The starting design is a 74-residue helical minibinder that lays its first and fourth helices against the target, a DUF2147 domain-containing protein from a Pseudomonadota bacterium.

Target sequence: MHMLGRFVAVTALFVGLHGVTAAQHGHPLVGTWSGYWGPNDEERNRVLLLLEYDGERIGGIINPGPNPVPITNASLDAPTWTVVLEGSREDSDGNTIEYRIEGRIENVTSPSERSISGEWVQGDVVGDFSVTLN

Starting binder sequence: MSETELFLEFYSYLVENTDVFRRSDSDAAAILERPDVLELIEEFAKKNGVDPDKIKRLLRMFLRELEELERRQQ

Computed backbone of the complex, before any changes:
């Protein structure tokens, strides 16, 4: 509650202008995203998305570290804020494990609150995910 | 716990306790020399009953992938 009456009454009225510089310059997907995925509420696995943009394409890695999944296809549909990420890796037997992640960005104008959630498919397992920008 | 899961736990721990990945001016080699990062590696390893050298190796793998990704995006 603003209490400007007796001390600084006029200041509150002049602060009616909203900040106009909330827009950012970089690609909304660029950065490191962390969260969870899984086929149900009980089976949740940590995930990390490391995403970069070179001015033409989005690239990155799903779960960087010992078993990384290179992203082979990525897109952002700006009208809907729909993200698609696809990649694959090979398991120790040489079988290909395909990843497809499709979600929607929320809070696009606020990097500290920006998130993506939706469907995560890994091999034969279908589940959901939610990640936030770090 | 797999090494992937172990590293993702450590990554979360690191982000919660430092600003190491929010500073864009640090390179991978500098990150591995930060006293606060090294201290957190020891603390996390002790908490989870694992060898600190394993955590450091996993972090190094991540940082190499980060550098490679940035190189390909240039």
């Amino acid at each position: 509650m603003h209490m400007l009456g007796r001390f600084v009454a006029v200041t509150a009225l002049f602060v009616g202008l909203h900040g106009v510089t909330a827009a950012q310059h970089g690609h909304p997907l660029v950065g490191t995203w962390s969260g969870y995925w899984g086929p149900n509420d009980e089976e949740r696995n940590r995930v990390l998305l490391l995403l970069e943009y070179d001015g033409e394409r989005i690239g990155g890695i799903i779960n960087p570290g010992p078993n990384p999944v290179p992203i082979t296809n990525a897109s952002l549909d700006a009208p809907t804020w729909t993200v698609v990420l696809e990649g694959s890796r090979e398991d120790s037997d040489g079988n290909t494990i395909e990843y497809r992640i499709e979600g929607r960005i929320e809070n696009v104008t606020s990097p500290s609150e920006r998130s993506i959630s939706g469907e995560w498919v890994q091999g034969d397992v279908v589940g959901d995910f939610s990640v936030t920008l770090n | 716990m797999s090494e992937t899961e172990l590293f993702l736990e450590f990554y979360s721990y690191l982000v919660e306790n430092t600003d190491v990945f929010r500073r864009s001016d640090s390179d991978a080699a500098a990150i591995l020399e930060r006293p606060d990062v090294l201290e957190l590696i020891e603390e996390f390893a002790k908490k989870n009953g694992v060898d600190p050298d394993k955590i450091k190796r996993l972090l190094r793998m991540f940082l190499r992938e980060l550098e490679e990704l940035e190189r390909r995006q240039q």

On the binder's helix 1, Leu8 rests on the target strand carrying Arg46, Val47 and Leu48, while Thr4 and Tyr11 hydrogen-bond to the target's Asn67 and Asn134. Helix 4 runs along the target's loop from Pro64 to Pro68 and continues over Leu50 toward Glu52 and Asp54.

All structures and outcomes here are computed, and none has been checked by experiment. Each design makes substitutions in the reference, the best binder so far, and is compared with it.

The first design has valine in place of Glu9, a helix 1 residue that forms a salt bridge with the target's Arg46. Predicted affinity is about the same. The pose shifts and valine touches Arg46 without pairing with its charge, which suggests that the salt bridge contributes little on balance.

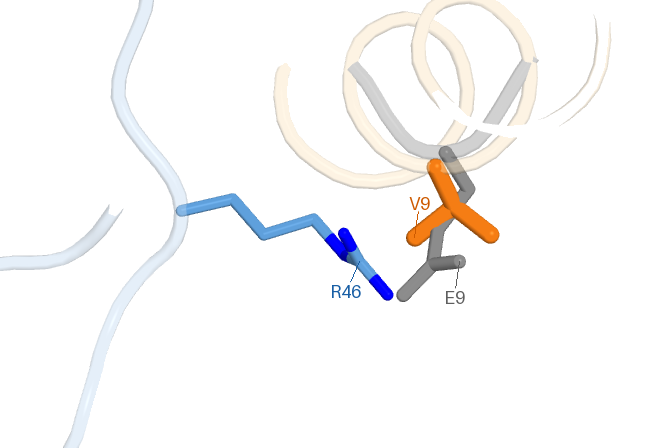
Valine in place of Glu9 beside the target's Arg46, with the old side chain gray, the new one orange and the target blue. Each close-up shows one of several predicted models, with close polar atoms joined by dashes; only those that persist from model to model count as bonds in the text.

Next comes tyrosine in place of Glu65, which sits on helix 4 against the target's Ile61, Pro64 and Pro68 and hydrogen-bonds to the backbone of the target's Gly65. There is no real change in predicted affinity. In a shifted pose, tyrosine keeps the packing and loses the bond. Its ring, or the removal of a charge, may make up the difference.

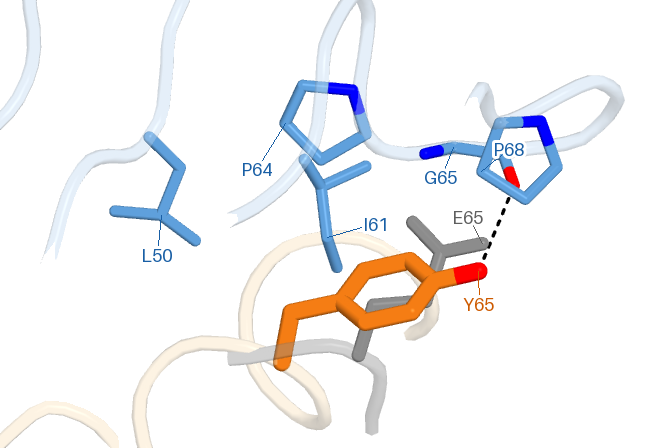
Tyrosine in place of Glu65, with the target's Ile61, Pro64, Gly65 and Pro68.

Arginine in place of Glu3 reverses a charge at the start of helix 1, where the binder meets the target's Pro66. Predicted affinity holds level. Arginine touches the same proline, so charge seems unimportant here. The pose moves, and the binder's Gln73 gains a hydrogen bond to the backbone of the target's Tyr53.

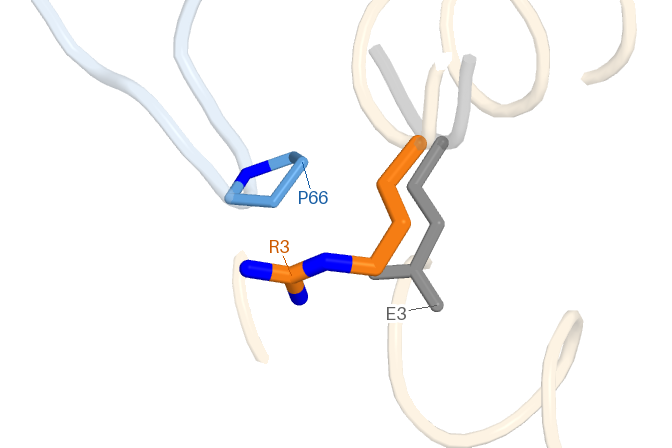
Arginine in place of Glu3, next to the target's Pro66.

At the end of helix 4, Gln73 lies against the target's Glu52 and Asp54 and hydrogen-bonds to the Asp54 backbone. With alanine in place of Gln73, predicted affinity is higher, and this design becomes the reference. Alanine keeps only the Glu52 contact, so a gain in contacts cannot be the reason. The pose shifts, and a shorter side chain may let the helix settle more comfortably.

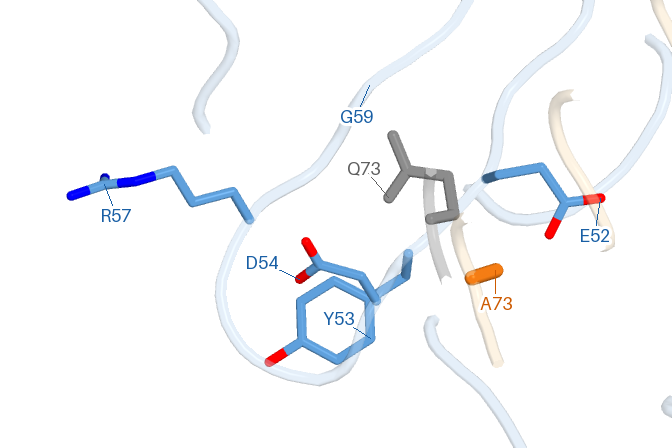
Alanine in place of Gln73, near the target's Glu52, Tyr53 and Asp54.

The next design puts glutamine in place of Glu65, which now touches the target's Ile61 and Pro64 and still bonds to the Gly65 backbone. Predicted affinity is much higher, and the substitution joins Ala73 in the reference. Glutamine keeps the hydrogen bond and extends the packing to the target's Gly65 and Pro68. A neutral amide is probably easier than a carboxylate to bury against this uncharged loop, and it can donate hydrogen bonds as well as accept them.

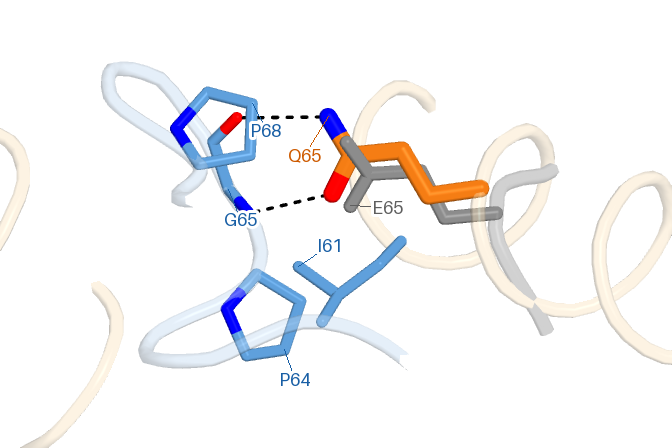
Glutamine in place of Glu65, among the target's Ile61, Pro64, Gly65 and Pro68.

One design combines valine in place of Thr4, tyrosine in place of Leu8, phenylalanine in place of Glu9 and aspartate in place of Gln65. The old residues bond to the target's Asn67, rest on Arg46 and Leu48, pair with Arg46 and hold the Gly65 loop, respectively. The result is a much lower predicted affinity. The pose shifts, and Tyr8 gains a bond to the backbone of the target's Gly35, but the Asn67 bond and the salt bridge go. Asp65 keeps its backbone bond while losing the target's Pro68. Restoring a charge there may hurt, though no single substitution can be blamed.

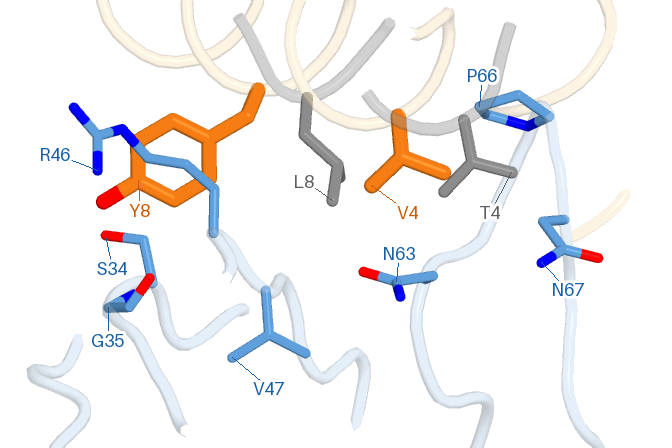
Tyrosine in place of Leu8 and valine in place of Thr4, with the target's Gly35, Arg46, Asn63, Pro66 and Asn67.

Alanine in place of Met61 trims a helix 4 side chain lying over the target's Gly65 and Pro66. Predicted affinity is essentially unchanged. Alanine only grazes Gly65, but the binder's Phe7 now leans on both residues and may be covering for the methionine.

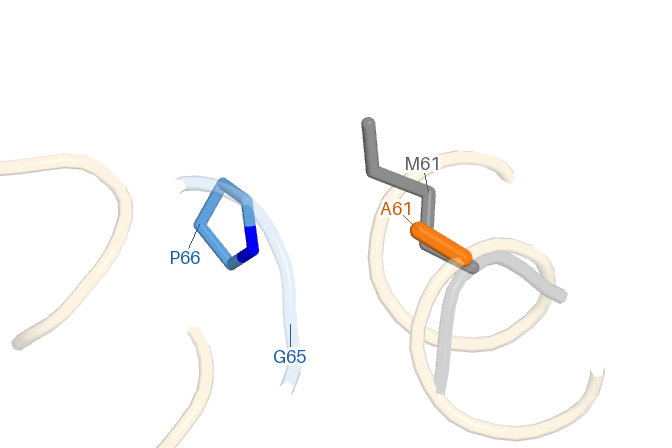
Alanine in place of Met61, facing the target's Gly65 and Pro66.

Leucine in place of Gln65 brings a nonpolar side chain to the position that packs into the target's loop and bonds to Gly65. Predicted affinity falls steeply. Leucine still touches the target's Ile61, Pro64 and Pro68 but cannot make the bond, and the binder's Phe62 and Ala73 lose their contacts with the target's Leu50 and Glu52. Glutamine's advantage therefore seems to need its polar tip as well as its neutrality.

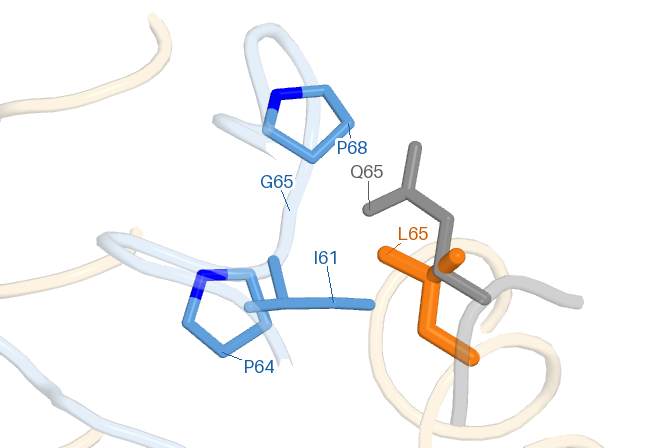
Leucine in place of Gln65, with the target's Ile61, Pro64, Gly65 and Pro68.

Arg22, in a binder loop, has no steady contact with the target. Lysine in place of Arg22 leaves predicted affinity much as it was. The lysine only brushes the target's Asn134, and keeping the same charge at the rim of the interface probably alters little.

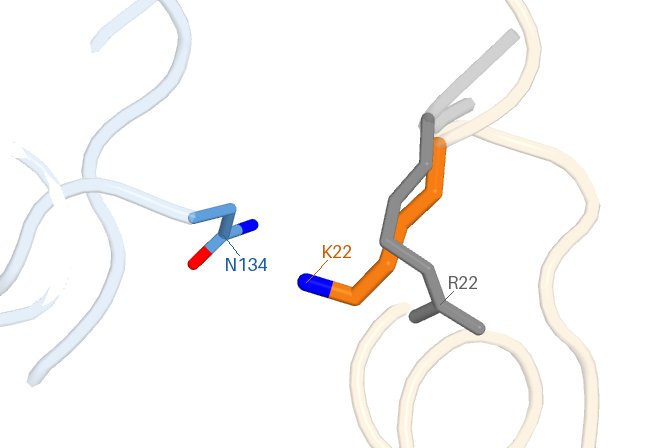
Lysine in place of Arg22, near the target's Asn134.

Another design has asparagine in place of Thr4, tyrosine in place of Glu9, tyrosine in place of Met61 and isoleucine in place of Ala73. The original residues meet the target at Asn67, Arg46, the Gly65–Pro66 pair and Glu52, in that order. Predicted affinity is far lower. Asn4 bonds to the Asn67 backbone, but Tyr9 forms no salt bridge, Tyr61 hardly reaches the loop and Ile73 moves to the target's Asp54. The binder's Gln65 also loses the target's Pro68. The added bulk may unseat the helices, though the individual effects cannot be separated.

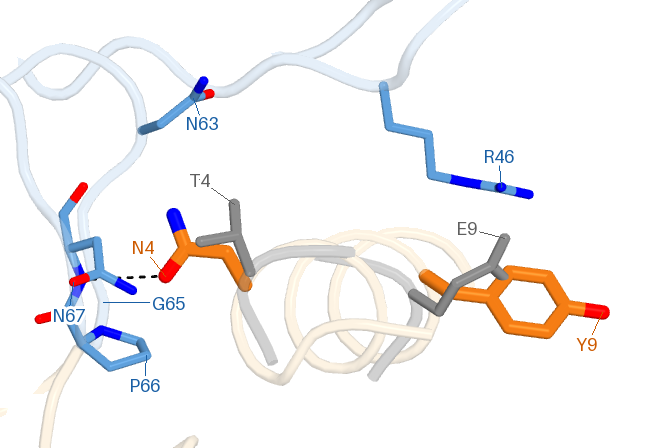
Asparagine in place of Thr4 and tyrosine in place of Glu9, with the target's Arg46, Pro66 and Asn67.

On helix 4, Glu70 sits close to the like charge of the target's Glu52. Arginine in place of Glu70 gives about the same predicted affinity, although it forms a salt bridge with Glu52. Water may screen these charges enough that neither repulsion nor attraction matters much.

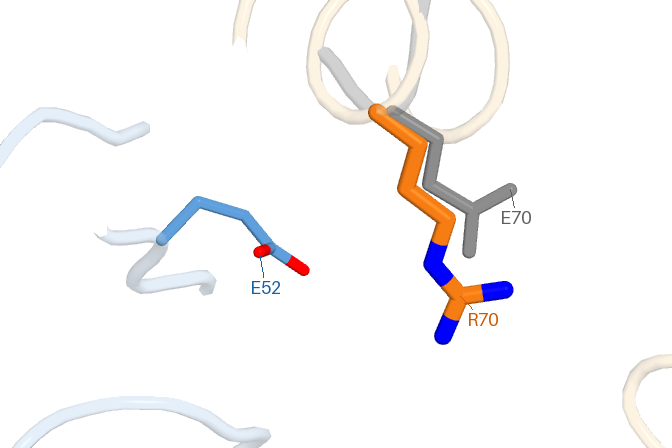
Arginine in place of Glu70 beside the target's Glu52, with the old binder laid onto the new pose.

Aspartate in place of Glu3 shortens the side chain touching the target's Pro66. Predicted affinity stays level. The contact survives, as it does with arginine, so this position appears tolerant of both length and charge.

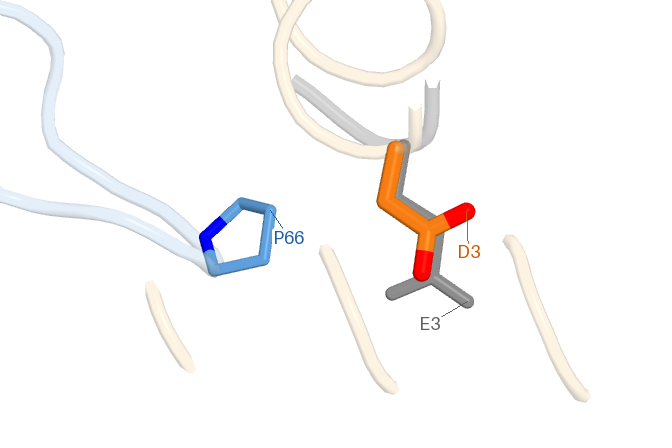
Aspartate in place of Glu3, next to the target's Pro66.

The following design carries glutamate in place of Phe7, phenylalanine in place of Leu8, leucine in place of Gln65 and alanine in place of Glu70. In the reference, Phe7 skims the target's Pro64 to Pro66, Leu8 rests on Arg46 and Leu48, Gln65 bonds to the loop and Glu70 lies near Glu52. Predicted affinity drops sharply. No reliable pose emerges, so there are no new contacts to interpret. Leu65 is costly by itself and likely contributes, while the share of the others is unknown.

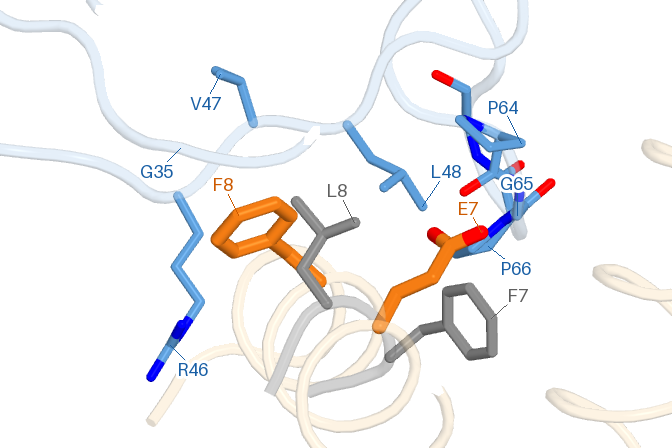
Phenylalanine in place of Leu8 and glutamate in place of Phe7, laid onto the earlier design's pose near the target's Arg46, Leu48 and Pro64 to Asn67.

Isoleucine in place of Leu8 changes the branching of the side chain on the target's Arg46 and Leu48. Predicted affinity is comparable. Isoleucine keeps both contacts and adds the target's Val47, suggesting that either aliphatic shape fits. The binder's Phe62 and Ala73 lose the target's Leu50 and Glu52 here too, so those losses need not signal a weaker design.

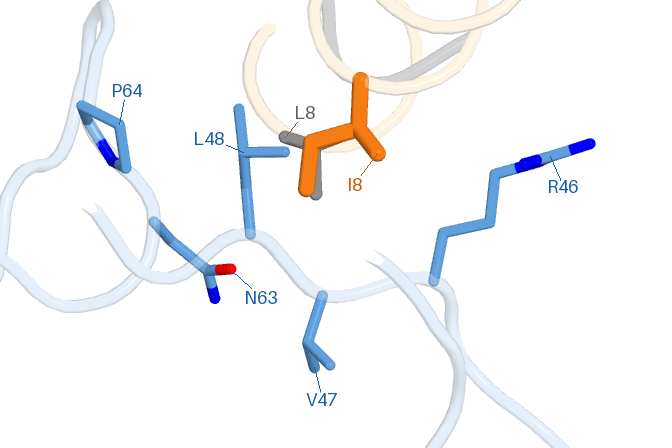
Isoleucine in place of Leu8, over the target's Arg46, Val47 and Leu48.

Phe62 on helix 4 spans the target's Leu50 and Pro64. With leucine in place of Phe62, predicted affinity is much lower. Leucine reaches only Pro64, the pose shifts, and the binder's Ala73 leaves the target's Glu52. The broad ring probably fills the space between strand and loop in a way that leucine cannot.

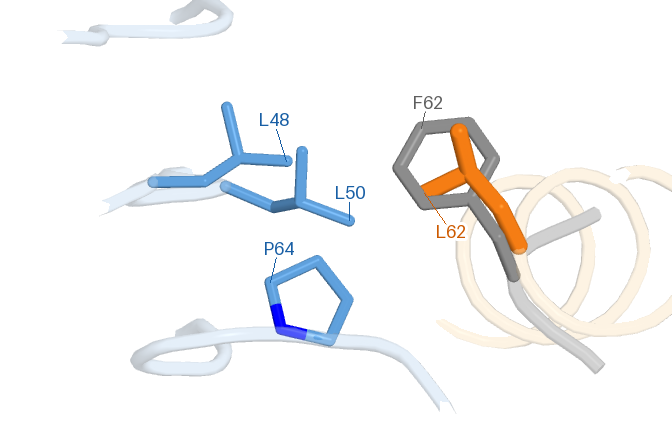
Leucine in place of Phe62, with the target's Leu48, Leu50 and Pro64.

Alanine in place of Gln65 cuts back the side chain that meets the target's Ile61, Pro64, Gly65 and Pro68. The loss in predicted affinity is large. Alanine makes only faint contact with the target's Leu50, Ile61 and Pro64, and the backbone bond is gone. It apparently offers neither the reach nor the polar group that suits this loop.

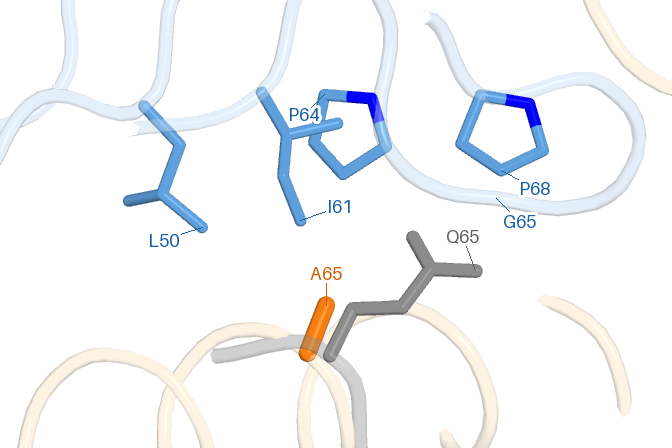
Alanine in place of Gln65, with the target's Leu50, Ile61, Pro64, Gly65 and Pro68.

Near the end of helix 4, Arg72 just brushes the target's Asp54. Isoleucine in place of Arg72 makes no appreciable difference to predicted affinity. Its contact is equally faint, so the position seems to lie outside the working interface.

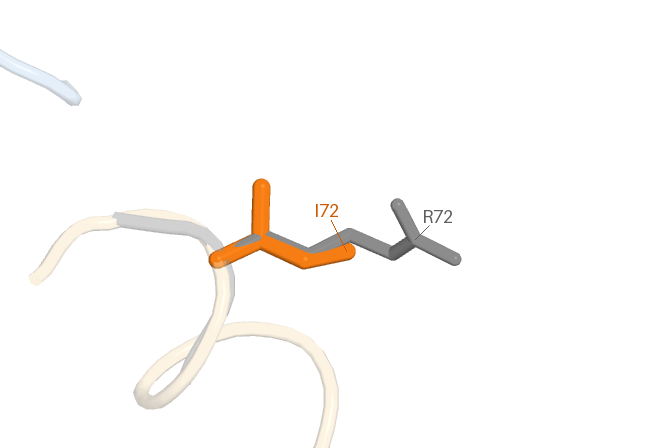
Isoleucine in place of Arg72, with no target residue close enough to be drawn.

Tyrosine in place of Leu69 enlarges a helix 4 side chain seated on the target's Leu50, Glu52 and Gly60. Predicted affinity is lower. Tyrosine keeps these contacts and adds the target's Ile61, but the binder's Phe62 loses Leu50 and its Gln65 packs less closely against Gly65. The ring may prop the helix away from the surface at its neighbors' expense.

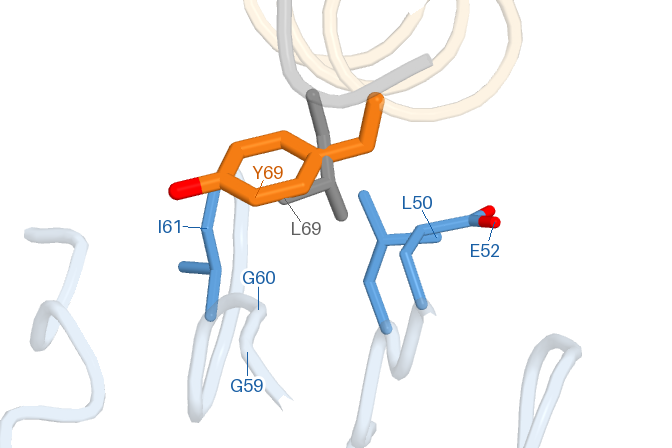
Tyrosine in place of Leu69, with the target's Leu50, Glu52, Gly60 and Ile61.

Along helix 1, a design brings together aspartate in place of Glu3, glutamine in place of Glu5, histidine in place of Tyr11 and arginine in place of Val15. Glu3 touches the target's Pro66, and Glu5 has no steady partner. Tyr11 rests on the target's Thr32 and Leu48 and bonds to Asn134, which Val15 scarcely reaches. Predicted affinity is higher, making this the new reference. Gln5 now lies against the target's Asn45 and Arg46 and bonds to the Arg46 backbone. His11 keeps only Leu48, Arg15 packs against Asn134, and Asp3 stays on Pro66. Since Asp3 alone has little effect, the gain probably involves the other substitutions, but none is tested separately.

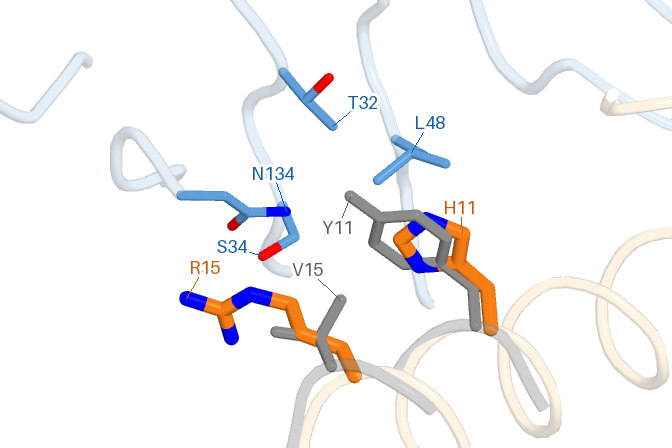
Histidine in place of Tyr11 and arginine in place of Val15, with the target's Thr32, Ser34, Leu48 and Asn134.

This last design is the best overall, with a confidently modelled interface and a predicted affinity far higher than the starting design's. It carries Asp3, Gln5, His11, Arg15, Gln65 and Ala73.

Final binder sequence: MSDTQLFLEFHSYLRENTDVFRRSDSDAAAILERPDVLELIEEFAKKNGVDPDKIKRLLRMFLRQLEELERRAQ

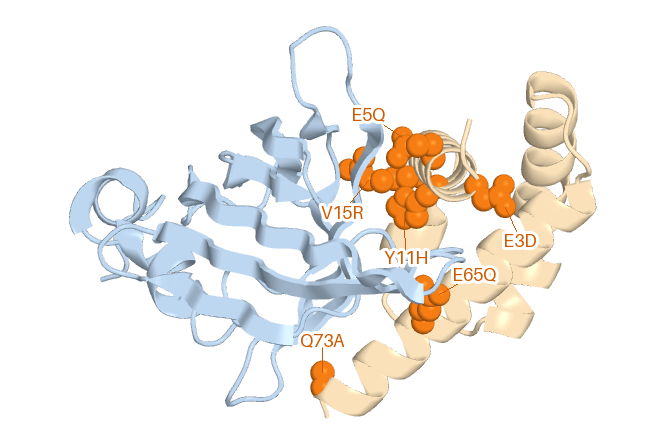
The whole final complex, with the target pale blue, the binder pale orange and the side chains that differ from the start as orange spheres.

For this target, the predictions favor a closely fitted helix 4. Binder position 65 does best with glutamine, a neutral side chain that can both pack into the target's loop and bond to its Gly65 backbone. Position 62 favors phenylalanine across the target's Leu50 and Pro64, position 69 favors leucine over tyrosine, and position 73 favors a small alanine over glutamine.

On helix 1, the predictions support leucine or isoleucine at position 8, over the target's Arg46 to Leu48 strand, and favor Gln5, His11 and Arg15 as a group. The binder's Thr4 and Ser12 hydrogen-bond to the target's Asn67 and Arg46 in the final model, although neither is tested alone. Binder positions 3, 9, 22, 61, 70 and 72 tolerate the single substitutions tried, and making or breaking a salt bridge at 70 or 9 matters little.

The predictions argue against shrinking Phe62, putting a charged or purely aliphatic side chain at 65, and enlarging Leu69. They also caution against adding several bulky residues at once, since new contacts can come at the cost of how well the helices sit.